The target is a nucleotidyltransferase family protein from Propionibacteriaceae. The site combines strands, loops and helices, with a group of aspartates beside a largely hydrophobic surface.

Target sequence: MDATLLADIDRRAAIEATSRSSVIRAALQAYLAGAPRGVLKISADSLRRIAEIGDRYGLASLEVFGSVAAGTATPASDVDLLYELRPGRRLGWEIEDLTAELAEVFGRPVDLVARTALHPRLKDAVLNQAQAIYAT

Starting binder, a 117-residue nanobody: EVQLVESGGGLVQPGGSLRLSCAASGGTRRSRTMGWFRQAPGKEREFVAAILVRRGIAAYADSVKGRFTISADNSKNTAYLQMNSLKPEDTAVYYCAKYDPLGEEDWGQGTLVTVSS

Structure prediction before any mutation:
Amino acid sequence: MDATLLADIDRRAAIEATSRSSVIRAALQAYLAGAPRGVLKISADSLRRIAEIGDRYGLASLEVFGSVAAGTATPASDVDLLYELRPGRRLGWEIEDLTAELAEVFGRPVDLVARTALHPRLKDAVLNQAQAIYAT
Amino acid sequence: EVQLVESGGGLVQPGGSLRLSCAASGGTRRSRTMGWFRQAPGKEREFVAAILVRRGIAAYADSVKGRFTISADNSKNTAYLQMNSLKPEDTAVYYCAKYDPLGEEDWGQGTLVTVSS
């Protein structure tokens, strides 16, 4: 652990009138809990429904990103989803049905983005906080 | 049926600025991603910048980072490219591209930017 990080931790500990180890423990606990903070709580039934939808539409992957993945979503926020199709699969107008079925599972509007629409430089920024919810 | 119209190109001196606009009309689906590409004479088309319209997440080619800024107005289905500190090597035809929810791309006809003293 580098000296700059340790100094920042010690400064925080002094401000909070606690120990270095308590600040580290709290940070690790927040980090571990924070992983779920950006993720919708998705029940086993919902994941099963997503898998059935993904299989039926020929998805290779589906990932949550944006404010939901980052933990900044509001009740009015759309669920941003990044999708990829299996080789040879095309959707056309079926994307409207896919969007509607996913919206039913999440109980809120869904916004679909094709993975192929992301330039590699843009993809890096998006995937930094993305979470897989379906994969083959 | 989707129409992309670039505007804002022209002749400018080195160190100058231009702002490009790309207005999308027609079609049935709003853009998810919009971007700018350029092609200098005798060279391959190269990436300049892209933006994820709803989220505002942007990315840039190394050669323009810090000088160019992409932005978008989702309500007008329009992207902008602010080009500052222009150099002669920025001389090119600039093309706008948009991508719909299916990942299908549409291109504009291009607008010429010339940076010359």

Numbering is sequential along each chain and follows no antibody scheme. All structures and binding effects here come from computation, and none is measured in a laboratory. Each step mutates the running best binder, initially the starting design, and is compared with it.

## Step 1: T33F

Problem: What does T33F do in CDR1?

Solution: The variant is predicted to bind far worse and is dropped. Thr33 only grazes the target's Ala117, Leu118 and Leu122, and with Phe33 no reliable complex emerges. Light contact need not mean spare room: the ring is probably too large.

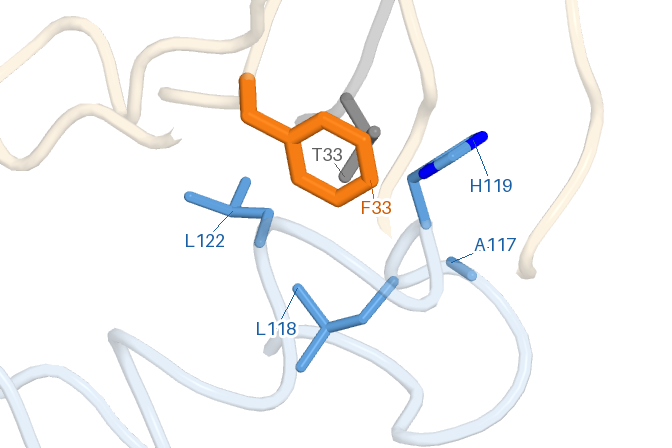
T33F near target Ala117, Leu118, His119 and Leu122, with the old side chain gray, the new one orange and target residues blue. The close-ups each come from a single predicted structure, whose polar contacts are dashed; a bond that most other predictions lack is treated as absent in the text.

## Step 2: L52Q

Problem: How does L52Q fare in CDR2?

Solution: Predicted binding is far worse, so Leu52 stays. It rests against the target's Phe65 and Val113, whereas the glutamine variant cannot be placed with confidence. A polar amide likely gives up water here without finding hydrogen-bond partners in those nonpolar side chains.

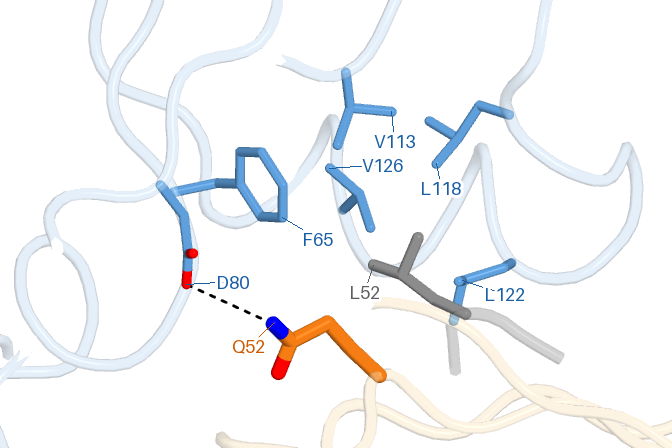
L52Q among target residues including Phe65, Val113 and Val126.

## Step 3: P101F

Problem: What follows from P101F in CDR3?

Solution: This design is expected to bind far worse and is set aside. The backbone of Pro101 hydrogen-bonds to target Tyr83, but with phenylalanine the binder's placement becomes uncertain. The added bulk may keep the loop from seating.

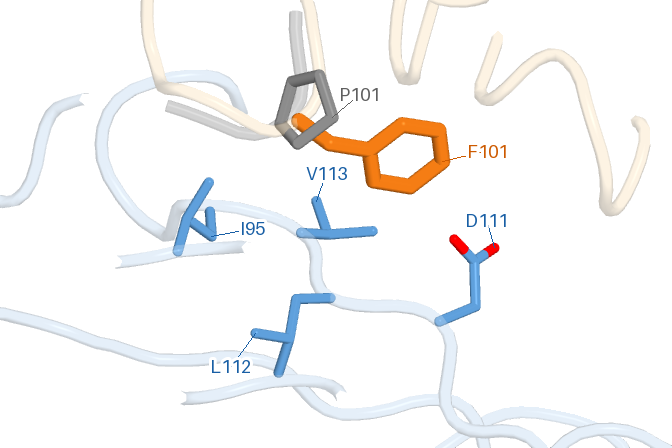
P101F laid onto the earlier design's pose, near target Ile95, Asp111, Leu112 and Val113.

## Step 4: R32K

Problem: R32K exchanges one positive CDR1 residue for another. What happens?

Solution: The variant is predicted to bind better and becomes the running best. Lys32 keeps the salt bridge to target Asp111 and the contact with Val113, giving up arginine's packing against Asp111 and its hydrogen bond to the Leu112 backbone. Next door, binder Thr33 gains a hydrogen bond to the backbone of target Ala117 and packs against Leu122. The slimmer lysine may let the loop settle closer.

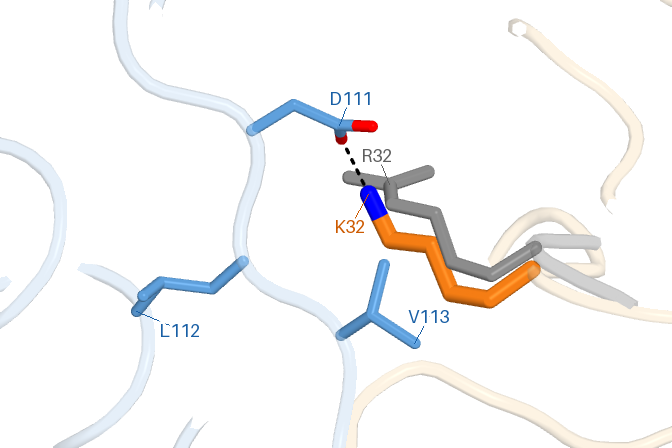
R32K beside target Asp111, Leu112 and Val113.

## Step 5: S31I

Problem: What is the effect of S31I in CDR1?

Solution: Predicted binding is about the same, and Ser31 remains. Neither side chain holds a contact with the target, so the extra hydrophobic surface apparently has nothing to cover.

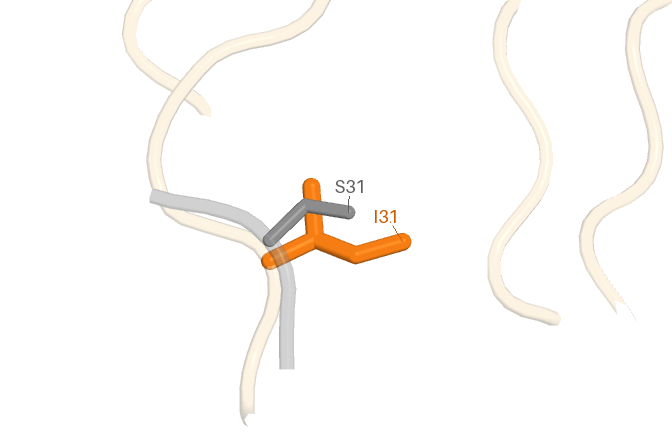
S31I, with no target residue close enough to draw.

## Step 6: E104D

Problem: E104D shortens an acidic side chain in CDR3. With what result?

Solution: The design is predicted to bind about as well as before, and the mutation is not kept. The charge is preserved, and neither residue engages the target consistently.

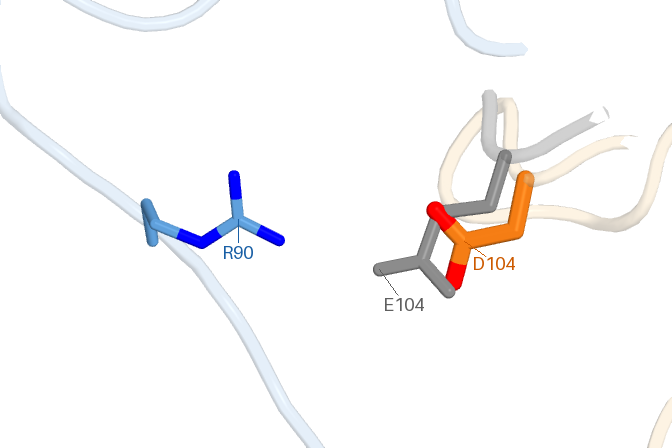
E104D with target Arg90.

## Step 7: I57Y and G103M

Problem: How do I57Y in CDR2 and G103M in CDR3 perform together?

Solution: The double mutant is predicted to bind far worse and is discarded. Beforehand, Ile57 lies against target Val126, while Gly103 skims target Ala114, Thr116 and Ala117. Afterwards there is no dependable model of the complex. Either larger residue could crowd the interface, and this step cannot separate them.

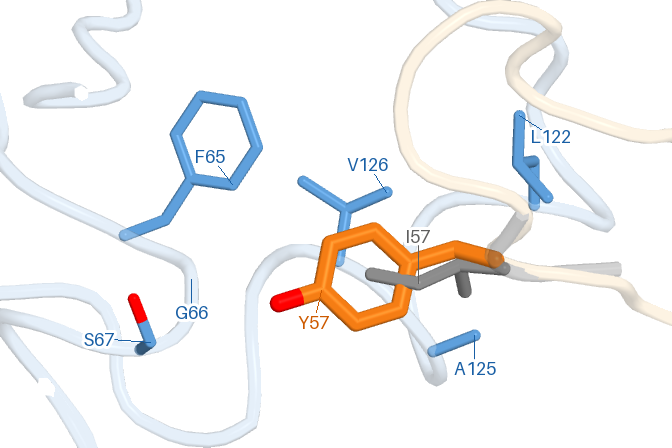
I57Y near target Phe65, Leu122, Ala125 and Val126.

## Step 8: P101A

Problem: What does P101A do in CDR3?

Solution: With alanine the nanobody is predicted to bind better, making this the running best. The backbone hydrogen bond to target Tyr83 persists, and binder Lys32 stops packing against target Val113, so the contacts do not explain the gain. Alanine may relax the loop without the bulk of phenylalanine.

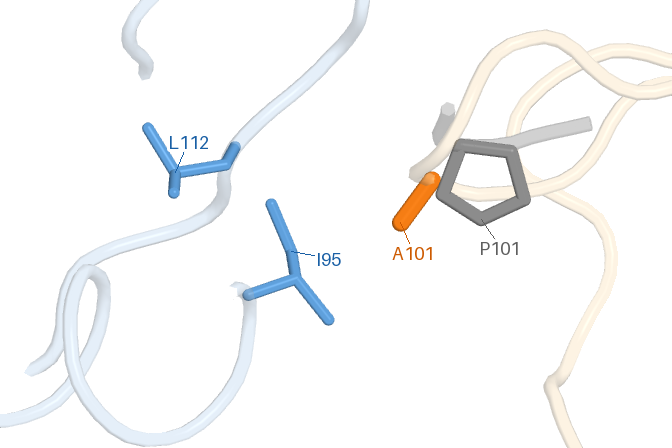
P101A beside target Ile95 and Leu112.

## Step 9: A59I

Problem: How does the design respond to A59I in CDR2?

Solution: It is predicted to bind far worse, so Ala59 stays. Both residues pack against target Arg121 and Leu122. However, binder Ile57 now meets Leu122, while binder Thr33 loses its packing against target Ala117 and Leu122. The branched side chain seems to shift the nanobody at the expense of CDR1.

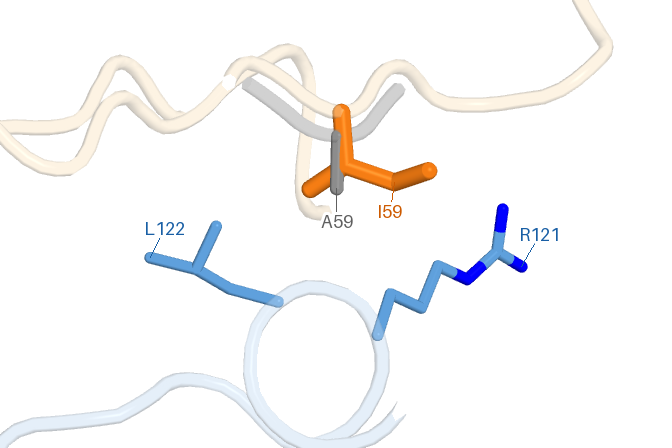
A59I beside target Arg121 and Leu122.

## Step 10: G103Y

Problem: What comes of G103Y in CDR3?

Solution: Far worse binding is predicted, and glycine is retained. Where Gly103 makes only glancing contact, Tyr103 packs against target Thr116 and Ala117 and hydrogen-bonds to the Thr116 backbone. Yet binder Thr33 loses both its hydrogen bond and its packing with Ala117. The tyrosine's new contacts appear to displace more valuable ones.

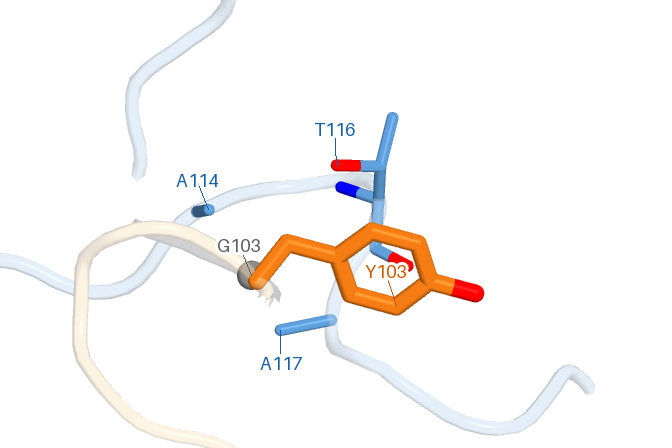
G103Y with target Ala114, Thr116 and Ala117.

## Step 11: G56R

Problem: G56R adds a positive charge to CDR2. What is the outcome?

Solution: Predicted binding is essentially unchanged, and the running best stands. Neither glycine nor arginine makes a lasting target contact here, so the charge seems to find no partner despite the site's aspartates.

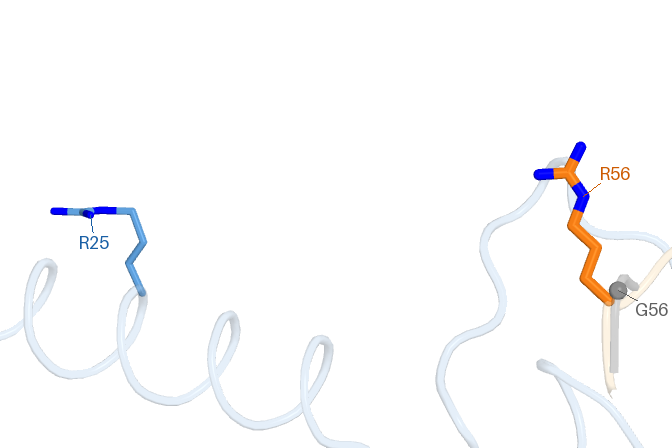
G56R with target Arg25.

## Step 12: T33V and Y99W

Problem: What happens when T33V in CDR1 accompanies Y99W in CDR3?

Solution: The variant is predicted to bind better, and both mutations enter the running best. Val33 loses threonine's hydrogen bond to the backbone of target Ala117 but still packs against Ala117 and Leu122. Trp99 leans on Ala117, as tyrosine does. Valine, unlike phenylalanine, matches threonine's size, and tryptophan offers a broader ring. Either could suit this nonpolar patch, but neither is tested alone.

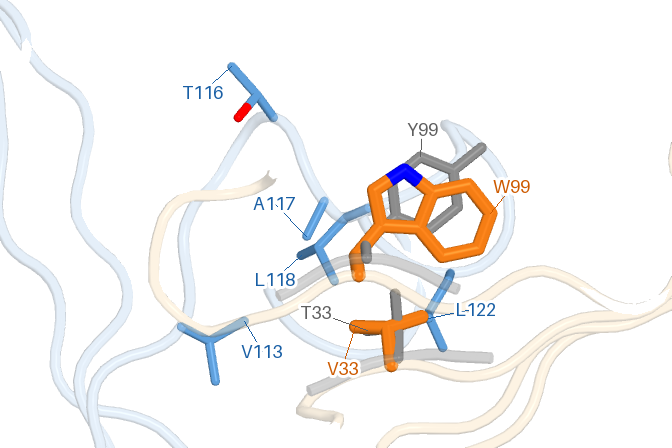
T33V and Y99W near target Val113, Thr116, Ala117, Leu118 and Leu122.

## Step 13: A59Y

Problem: How does A59Y fare in CDR2?

Solution: The tyrosine variant is expected to bind far worse and is dropped. Alanine fits against target Arg121 and Leu122, whereas tyrosine yields no trustworthy bound arrangement. Together with A59I, this suggests a tight space.

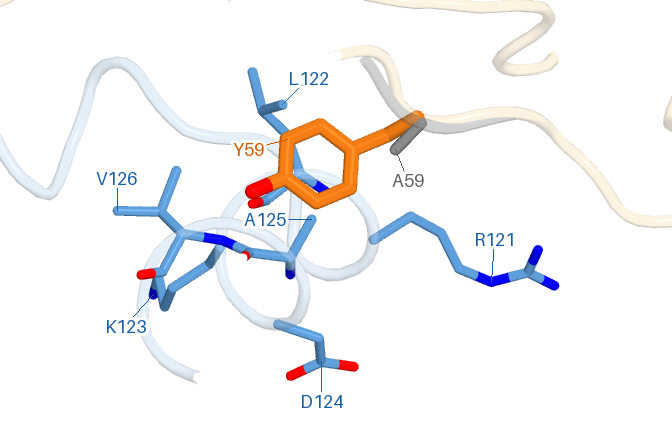
A59Y laid onto the earlier design's pose, beside target residues Arg121 through Val126.

## Step 14: E104D

Problem: What does E104D do in CDR3 of the present running best?

Solution: Again predicted binding is about the same, and Glu104 stays. Neither acid has a stable target partner. Binder Arg55 loses a hydrogen bond to the backbone of target Asp78, at no evident cost.

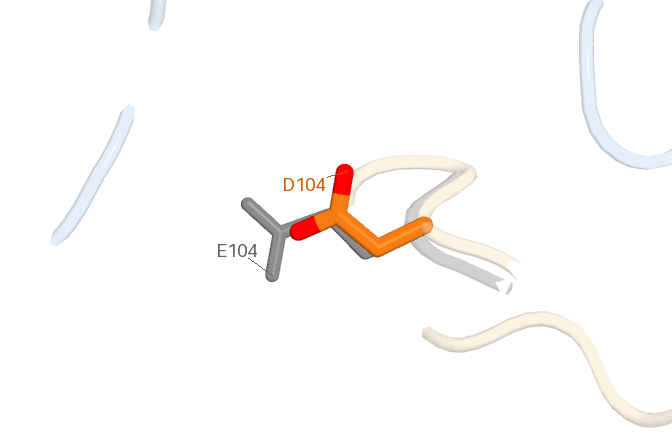
E104D, with no target residue within drawing range.

## Step 15: R29Y and E104D

Problem: What results from combining R29Y in CDR1 with E104D in CDR3?

Solution: The design is predicted to bind about equally well, and neither mutation is kept. Arg29 brushes target Gly92, Trp93 and Ile95, while Tyr29 hydrogen-bonds to the Gly92 backbone and packs against Ile95 and Glu96. Binder Asp104 remains without a regular contact. The added contacts bring no clear gain, for reasons they do not reveal.

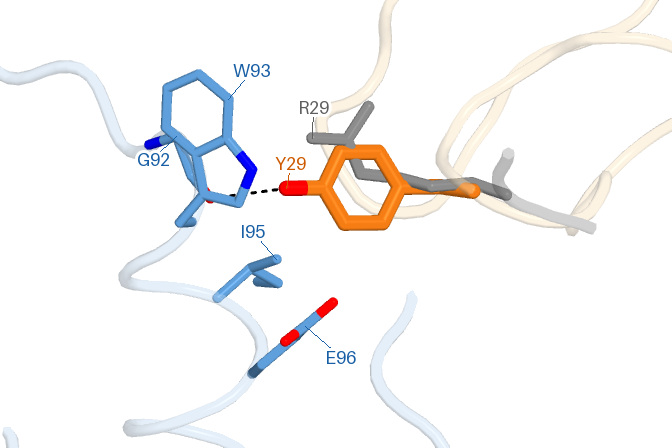
R29Y beside target Gly92, Trp93, Ile95 and Glu96.

## Step 16: I51F and G103S

Problem: What is the joint effect of I51F in CDR2 and G103S in CDR3?

Solution: Predicted binding is far worse, and both are discarded. Binder position 51 only grazes target Leu122 with either side chain. Ser103 replaces glycine's faint contacts with a hydrogen bond to target Thr116, and binder Lys32 regains contact with target Val113. These gains do not explain the decline. Position 103 may need glycine's small size or flexibility, or Phe51 may disturb the nanobody's own packing.

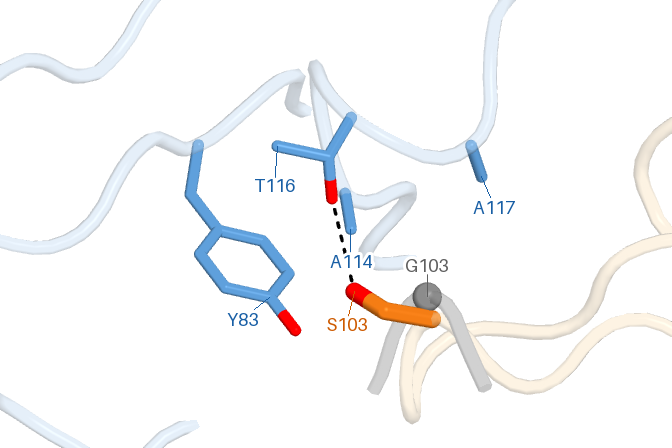
G103S near target Tyr83, Ala114, Thr116 and Ala117.

## Step 17: A59L

Problem: What does A59L do in CDR2?

Solution: The nanobody is predicted to bind far worse, so alanine remains. Ala59 nestles against target Arg121 and Leu122, but with leucine the complex cannot be modelled confidently. All three larger replacements point to a size limit.

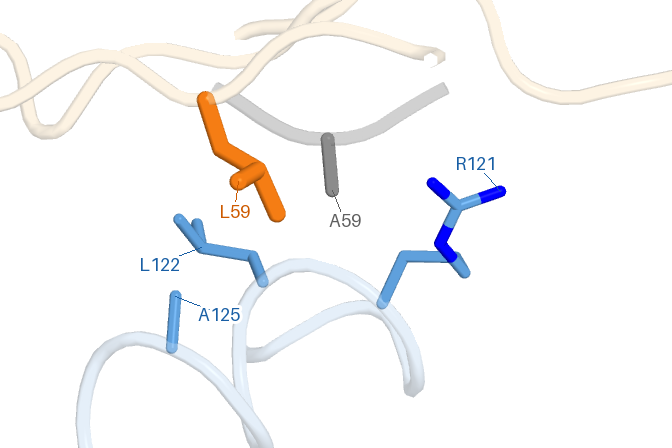
A59L near target Arg121, Leu122 and Ala125.

## The resulting design

The overall best carries R32K, T33V, Y99W and P101A, and is predicted to bind far better than the starting design.

Final sequence: EVQLVESGGGLVQPGGSLRLSCAASGGTRRSKVMGWFRQAPGKEREFVAAILVRRGIAAYADSVKGRFTISADNSKNTAYLQMNSLKPEDTAVYYCAKWDALGEEDWGQGTLVTVSS

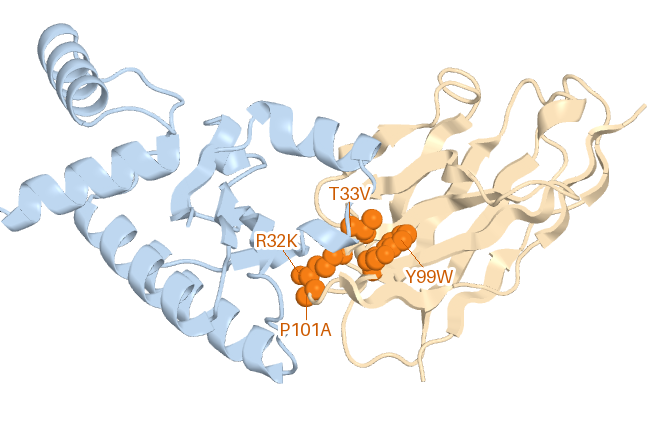
The whole final complex, with the target pale blue, the binder pale orange and side chains that differ from the start as orange spheres.

The predictions favor positive side chains facing the target's aspartates: binder Lys32 pairs with Asp111, Arg54 with Asp78 and Asp111, and Arg55 with Asp80. Only position 32 is varied among these, and lysine is preferred there to arginine.

They also favor well-fitted nonpolar residues: binder Leu52 against target Phe65, Val113 and Val126, and the binder's Val33 and Trp99, tested as a pair, around target Ala117. Binder Ala101 preserves a backbone hydrogen bond to target Tyr83 with little bulk. The binder's Ile57 and Leu102 add hydrophobic packing, and its framework residues Phe47, Tyr60 and Asp62 engage target Arg121, though no step isolates their contributions.

The predictions argue against a polar amide at binder position 52, a bulky ring at 33 or 101, and enlarging Ala59 or, probably, Gly103. Mutations at 29, 31, 56 and 104 make little predicted difference. Overall, they favor keeping side chains small where the two proteins already lie close, even when a larger one would add contacts.